# A nanobody against a Streptomyces ASCH domain protein

The surface covered by this nanobody, on an ASCH domain-containing protein from Streptomyces, is built from short helices and their flanking loops. It mixes aromatic and aliphatic side chains with acidic and basic ones, and leaves several backbone groups open to hydrogen bonding. All structures and effects described here come from computational prediction, and real binding may differ.

Target sequence: MKALTVHQPWADAIAYGGKRIENRSWTPPAAAVGSTILIHAGKTFDPTARFVITDWKALDNWPDARGAIIATAVLAGHHRADGCCAPWGDARGHHWQLTDVQPLTEPVPCRGAQRLWTPGVAVQAIRTA

Starting nanobody: QVQLVESGGGLVQAGGSLRLSCGASGTIGSINLMGWYRQASGKQRELVASILNNGNPGYADSVKGRFTISRDNAKNTVYLQMNSLKPEDTAVYYCKATIYSNSGKKQYWGQGTQVTVSS

Structure prediction before any mutation:
């Protein structure tokens, strides 16, 4: 099972905030489309989120886990950005479409990596809420 | 560390106005959420208003249209203009700051300032 590392607060936005479009400059491998992926919250915080996340309760209430797997999602598809998918989709690059997002009952600490990567931790111990 | 100091509380008659201020000292960071909570005697602390450092405000339904939150980022100060005050607005008002960085999320509270609205 592959994982994708996402900066905060975007990882929490996926897990708890209804974000279903992930922005990447690259497309996923064809074999990953339709598969379940792990959402890994990285250590970095993206301050540009203040221009997109306007729900003042959301940021205050979200857990802000870092360096941990926090959810599962189905990578349902992807498409080239074309002024679509507001408010989550950027104007450029590729939009990855996520469905069936399931937050974990507890974060699973682990290091992140670039692109789609395979966790070294026991994936079978991952439990969703 | 961040310290928050509230001011502007007091006694006011119903229908009156007050302006609360909260000054933040210390390292506040490039992204933060500042706001006001209140706690009436015997009740749980509740959110009143909050504002991101980009200026987007949010309000509890009970104060919408009567209270206005604003901020001065140069002074790291947030303001709560409270108009058309009602006795049910009587509470201790607390400033809260949530600061986001690569080190994580940090939350800070002020000491509180009493607001009393008499009928």
């Amino acid at each position: 099972m592959k994982a994708l590392t996402v900066h905060q607060p975007w990882a929490d936005a996926i897990a708890y905030g209804g974000k279903r479009i992930e922005n990447r400059s690259w497309t996923p491998p064809a074999a990953a489309v339709g598969s379940t992926i792990l959402i890994h919250a990285g250590k970095t915080f993206d301050p540009t989120a203040r221009f997109v996340i306007t729900d003042w309760k959301a940021l205050d209430n979200w857990p802000d886990a870092r360096g941990a797997i926090i959810a599962t999602a189905v990578l349902a598809g992807h498409h080239r950005a074309d002024g679509c998918c507001a408010p989550w989709g950027d104007a450029r690059g590729h939009h990855w479409q996520l469905t069936d997002v399931q937050p974990l009952t507890e974060p699973v600490p682990c290091r992140g990596a670039q692109r789609l990567w395979t966790p070294g931790v026991a994936v079978q111990a991952i439990r969703t809420a | 560390q961040v310290q928050l100091v509230e001011s502007g509380g007091g006694l006011v008659q119903a229908g009156g106005s007050l302006r609360l201020s909260c000054g933040a000292s210390g390292t506040i960071g490039s992204i933060n959420l500042m706001g006001w909570y209140r706690q009436a005697s015997g009740k749980q602390r509740e959110l009143v208003a909050s504002i991101l450092n980009n200026g987007n405000p949010g309000y509890a339904d009970s104060v919408k249209g009567r209270f206005t939150i604003s901020r001065d980022n140069a002074k790291n100060t947030v303001y709560l203009q409270m108009n058309s005050l009602k006795p049910e607005d009587t509470a201790v008002y607390y400033c809260k700051a949530t600061i986001y960085s690569n080190s994580g999320k940090k939350q800070y509270w002020g000491q509180g300032t009493q607001v009393t609205v008499s009928s």

Residues are numbered sequentially along each chain, not by an antibody scheme. The target's helices contribute P47, R50, W56, K57, L59 and D60, and its loops T44, F45, W62, D64 and R66. The nanobody meets them with all three CDRs and part of its framework. Each mutant is made from, and compared with, the best design so far, called the template.

## L33R/T98A

This pair of replacements is predicted to weaken binding greatly. In the template, L33 of CDR1 lies against the target's W56 and D60, and T98 of CDR3 hydrogen-bonds to the same aspartate. The mutant cannot be placed reliably on the target. Arginine might in principle pair with the aspartate, but it gives up a compact nonpolar surface, while alanine removes a hydroxyl. Either could be responsible.

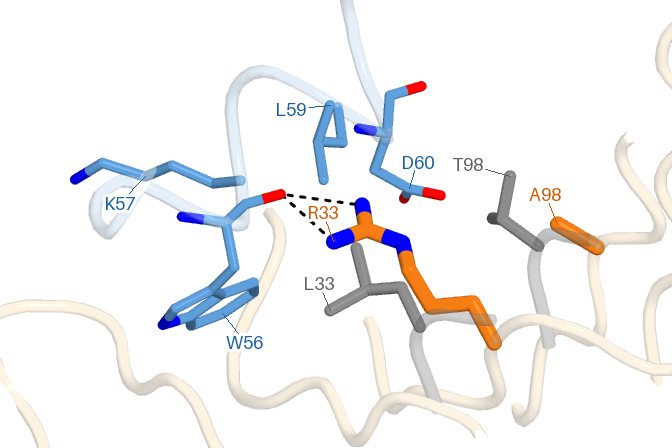
L33R/T98A beside target W56, K57, L59 and D60, with old side chains in gray, new ones in orange and target residues in blue. The close-ups each come from a single predicted structure, whose polar contacts are dashed; the discussion ignores those that don't recur across predictions.

## S101W

The calculation strongly disfavors tryptophan at this CDR3 position. The binder's S101 hydrogen-bonds to target R66 through its backbone, and the mutant has no dependable binding geometry. Tryptophan has the same backbone groups, so its bulk may instead keep the loop from settling into place.

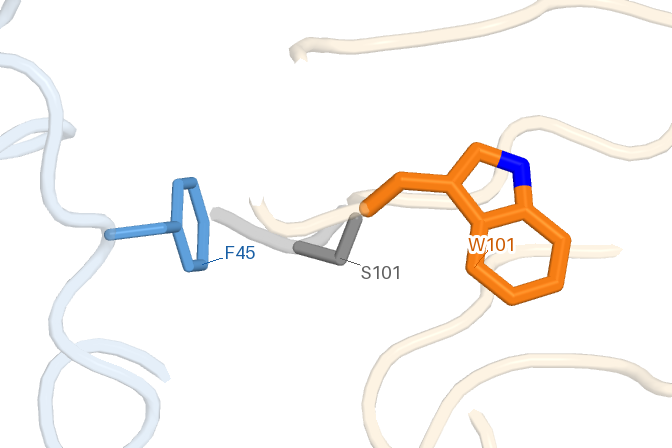
S101W near target F45.

## G58L

G58L comes out level with the template. The CDR2 glycine only grazes target W56, whereas leucine reaches both W56 and K57. Nearby, the binder's L52 gains contact with that tryptophan and its S50 loses it. The packing seems to be redistributed with no net benefit, and glycine stays.

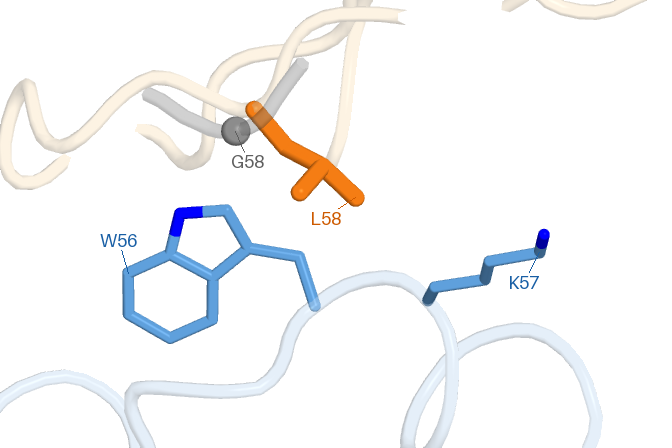
G58L with target W56 and K57.

## N102Q/G104Y

These CDR3 replacements together come out far behind. The binder's N102 rests on target T44 and hydrogen-bonds to the backbone of target F45, while its G104 sits just within reach of target D64 and R66. The prediction finds no convincing complex for the mutant. A longer amide could miss its partner, or tyrosine could crowd the loop, and the pair does not separate these possibilities.

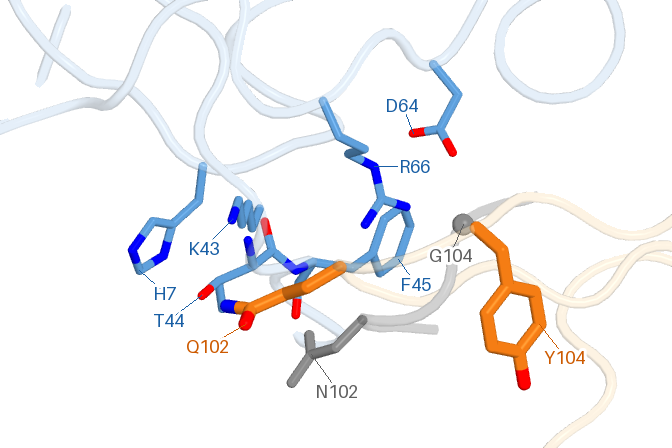
N102Q/G104Y laid onto the template's pose, with target H7, K43, T44, F45, D64 and R66.

## S50D

S50D is predicted to be very harmful. The CDR2 serine lies against target W56, and with aspartate the binder's position becomes uncertain. A carboxylate is probably costly to bury against an indole ring, especially with the target's acidic D60 close by.

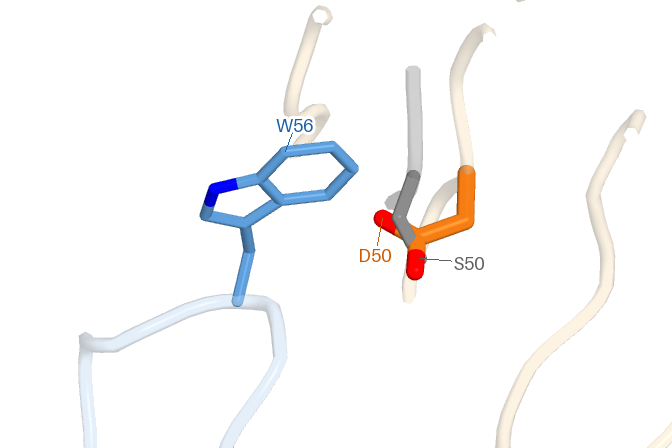
S50D next to target W56.

## S50G/Y59M

This double replacement in CDR2 is predicted to be harmless, though no improvement. Glycine keeps only a faint contact with target W56, and methionine skims that residue just as tyrosine did. The serine hydroxyl thus appears dispensable, which suggests that aspartate suffered from what it added. The starting design remains the template.

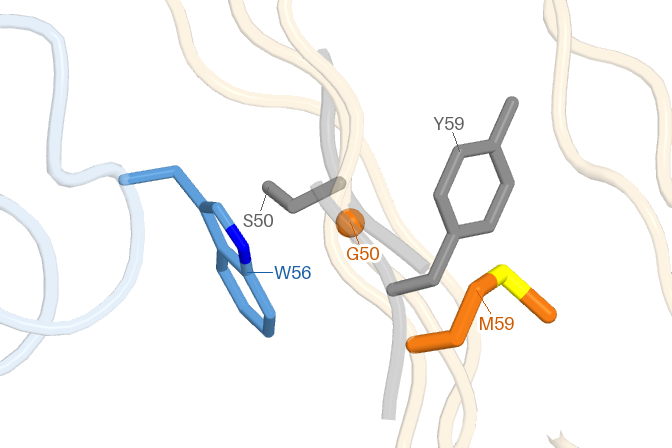
S50G/Y59M around target W56.

## N56K/S101L

Binding is predicted to weaken sharply with N56K/S101L. The binder's N56, in CDR2, has only marginal contact with target T54, and its S101 makes the backbone bond to target R66. No trustworthy arrangement emerges for the mutant. As with tryptophan, a larger side chain at 101 may disturb CDR3, but the lysine could also contribute.

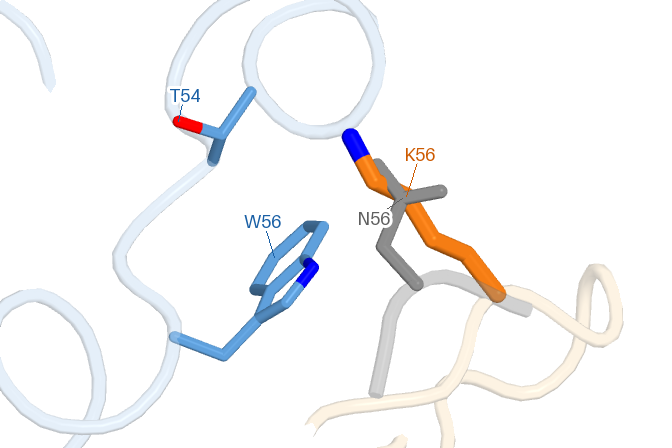
N56K near target T54 and W56.

## G104T

Threonine at 104 is heavily disfavored by the calculation. The binder's glycine hardly meets target D64 and R66, yet replacing it leaves the complex poorly defined. So slight a contact does not explain the loss. Glycine permits backbone angles that are difficult for a branched residue, and CDR3 may need that freedom.

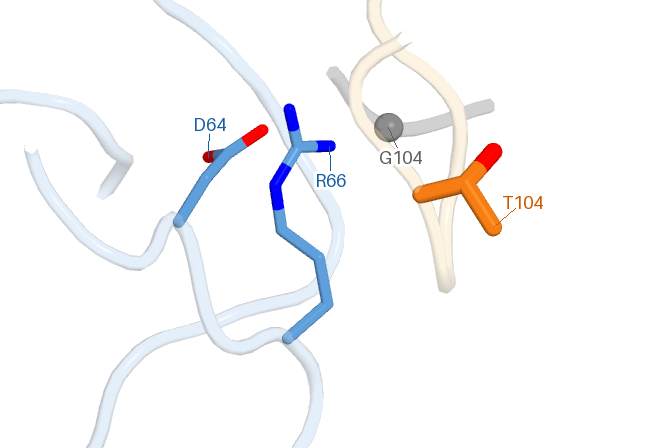
G104T beside target D64 and R66.

## L33W/S50R

L33W/S50R falls far behind in the prediction. The binder's L33 and S50 both lie against target W56, and L33 also meets target D60. With two much larger side chains here, the nanobody has no well-supported placement. Crowding is a plausible cause, although neither replacement can be blamed individually.

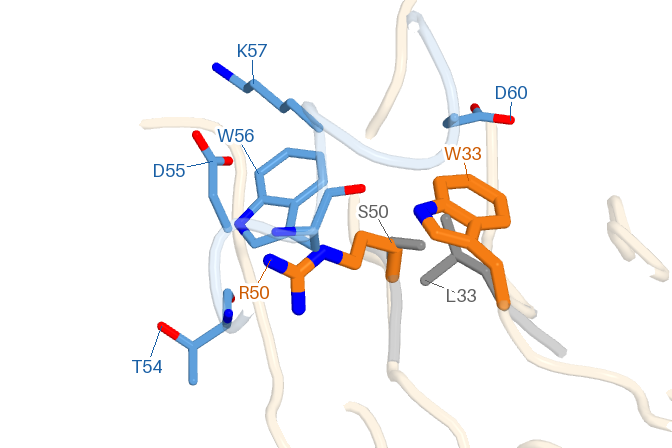
L33W/S50R laid onto the template's pose, with target T54, D55, W56, K57 and D60.

## K105A

Shortening this CDR3 lysine to alanine is predicted to weaken binding severely. K105 hydrogen-bonds to the backbone of target D60 and W62, lies along target D64, and bonds to D64 through its own backbone. The mutant cannot be positioned with any assurance. Lysine's ammonium group suits backbone carbonyl oxygens, and alanine has neither that group nor the reach, so an anchor is probably lost.

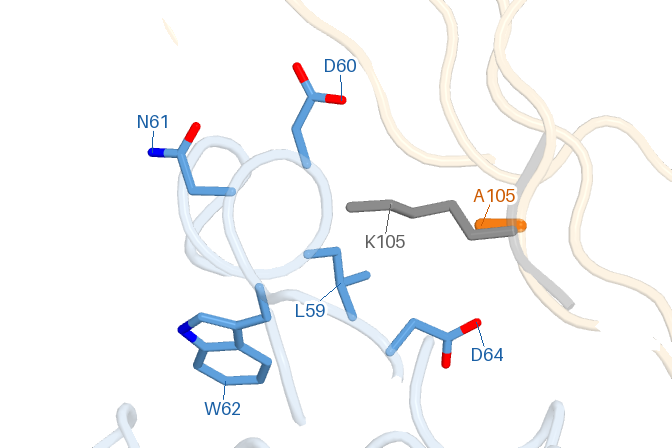
K105A laid onto the template's pose, with target L59, D60, N61, W62 and D64.

## N54Q

N54Q makes no appreciable difference to predicted binding. The CDR2 asparagine hydrogen-bonds to the backbone of target R50, while the longer glutamine merely brushes that residue. The bond seems to contribute little, and the template is unchanged.

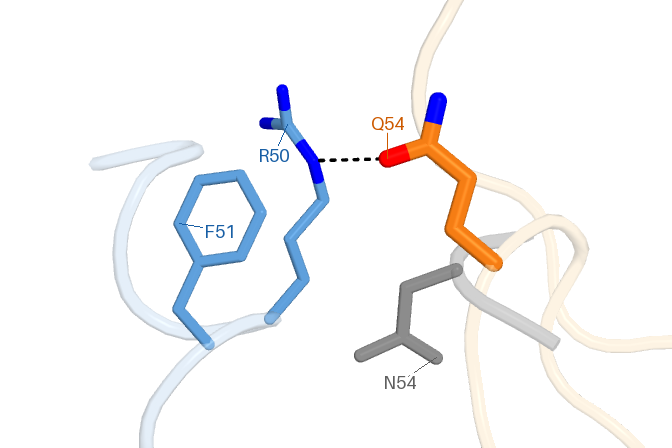
N54Q with target R50 and F51.

## I31F

I31F is predicted to strengthen binding. The CDR1 isoleucine contacts target F45, P47 and R50. Phenylalanine keeps these partners and extends to target A49 and L59, while the binder's L52 comes against target W56. The broad ring probably fills this largely nonpolar patch more completely. This mutant becomes the template.

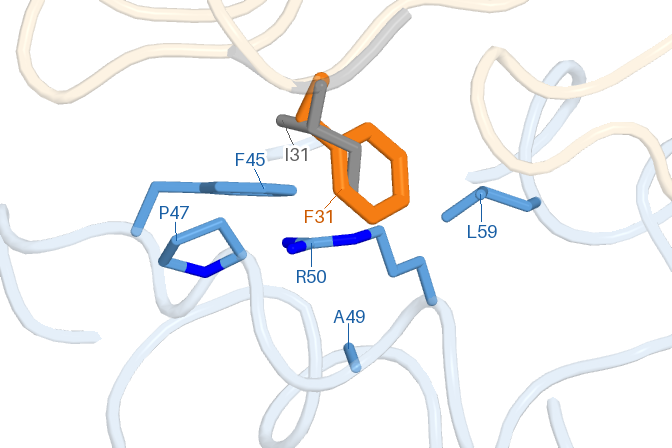
I31F among target F45, P47, A49, R50 and L59.

## L52Q

The calculation disfavors L52Q. The CDR2 leucine rests against target W56, but glutamine meets target I53 instead. The binder's L33 also leaves that tryptophan, its F31 leaves target P47, and its N54 loses the bond to target R50. New contacts, from binder F31, L33 and Y100 to target P9, L59 and D64 respectively, apparently do not compensate. A polar amide seems a poorer neighbor for the indole, so leucine is retained.

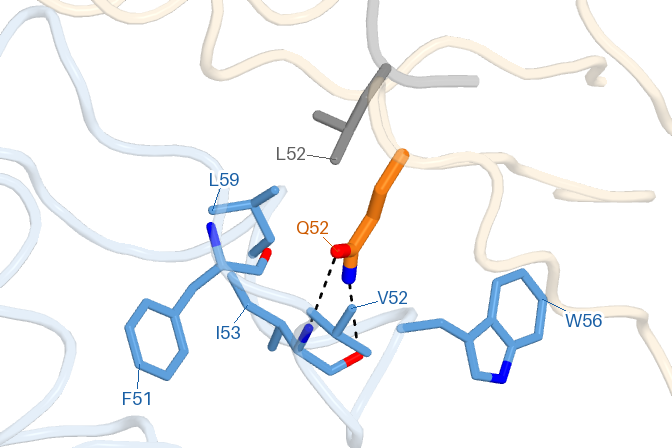
L52Q with target F51, V52, I53, W56 and L59.

## G104E

G104E is predicted to be highly harmful. The binder's glycine lies at the fringe of target D64 and R66, and although glutamate might pair with the arginine, no credible complex results. Threonine and glutamate differ in shape and charge yet fare alike, as does the mutant containing tyrosine. The likeliest reading is that this spot needs glycine's flexibility or small size.

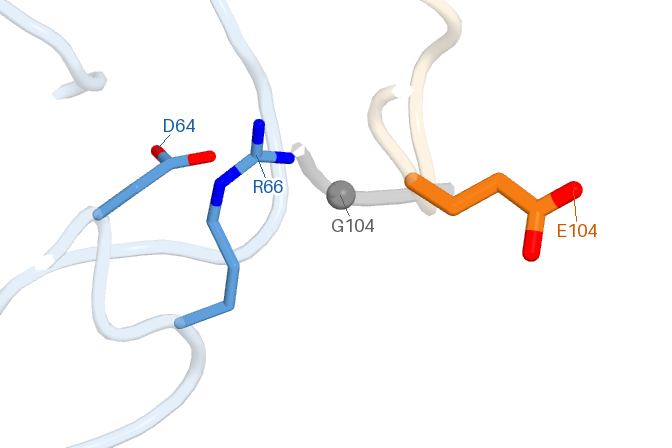
G104E beside target D64 and R66.

## N54E

N54E comes out ahead in the prediction. In the current template, the binder's asparagine touches target R50 and hydrogen-bonds to its backbone. Glutamate forms a salt bridge with the arginine instead. Glutamine, of similar length, brought no gain in the earlier template, which points to the charge as the useful feature.

The surroundings shift too. The binder's L52 reaches target R50, the backbone of its N56 bonds to target W56, and its Q107 bonds to the backbone of target D60. Binder F31 loses target A49, and binder L47 and S50 draw away from the tryptophan. E54 joins F31 in the template.

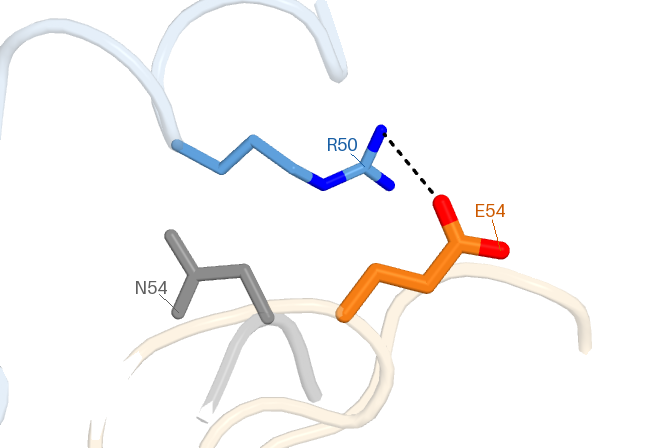
N54E with target R50.

## S50L/Y100F

The calculation favors S50L/Y100F. The binder's S50 by now scarcely reaches target W56, whereas leucine fits against both W56 and D60. In CDR3, phenylalanine keeps the tyrosine's contacts with target F45 and L59 but gives up its hydrogen bond to the L59 backbone. The backbone of binder S30 gains a bond to target R50, binder L33 meets target L59, and binder Q107 loses its bonds to target D60.

Better nonpolar cover of the tryptophan is a reasonable explanation, and would fit the poor showing of mutants with charged residues at binder position 50. Neither replacement is tested alone, however, so the credit is shared. Both are kept.

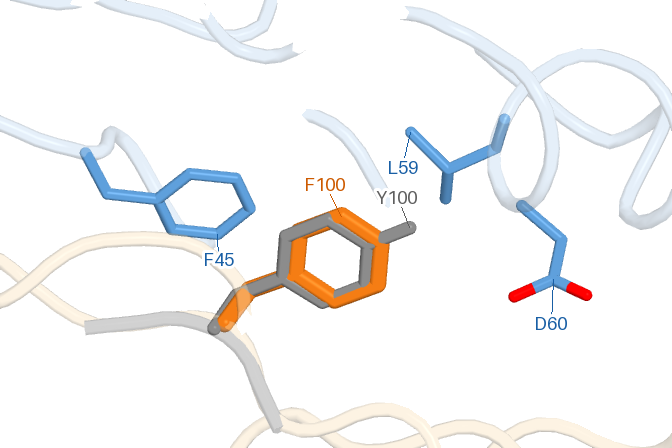
Y100F with target F45, L59 and D60.

## The resulting design

The best design overall carries I31F/S50L/N54E/Y100F. It comes out far ahead of the starting nanobody, and its interface is predicted with confidence.

Final nanobody: QVQLVESGGGLVQAGGSLRLSCGASGTIGSFNLMGWYRQASGKQRELVALILNEGNPGYADSVKGRFTISRDNAKNTVYLQMNSLKPEDTAVYYCKATIFSNSGKKQYWGQGTQVTVSS

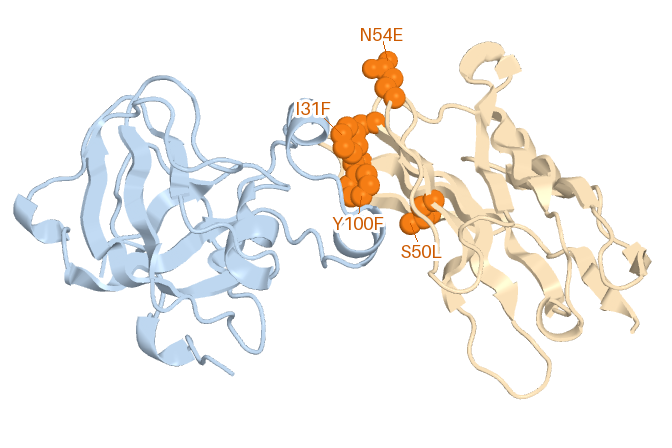
The whole final complex, with the target in pale blue, the binder in pale orange and side chains that differ from the start as orange spheres.

## What this target wants from a binder

The predictions favor nonpolar cover for the target's exposed hydrophobic residues. Aromatic rings at binder positions 31 and 100 lie over target F45 and L59, and leucines at binder positions 33, 50 and 52 surround target W56.

The target's charged groups call for complementary partners. Target R50 is matched by a glutamate at binder position 54, and target D60 by the binder's K96, Y37 and T98. In CDR3, K105 needs its long, basic side chain to reach the target backbone, while N102 and the backbone of S101 hold the neighboring target loops.

The calculation argues against replacing the binder's G104 or K105, adding bulk at 101, or placing an acid at 50 or a polar amide at 52. Large side chains at 33 are also suspect, though they appear only in double mutants. Extra packing at 58 brings no predicted gain.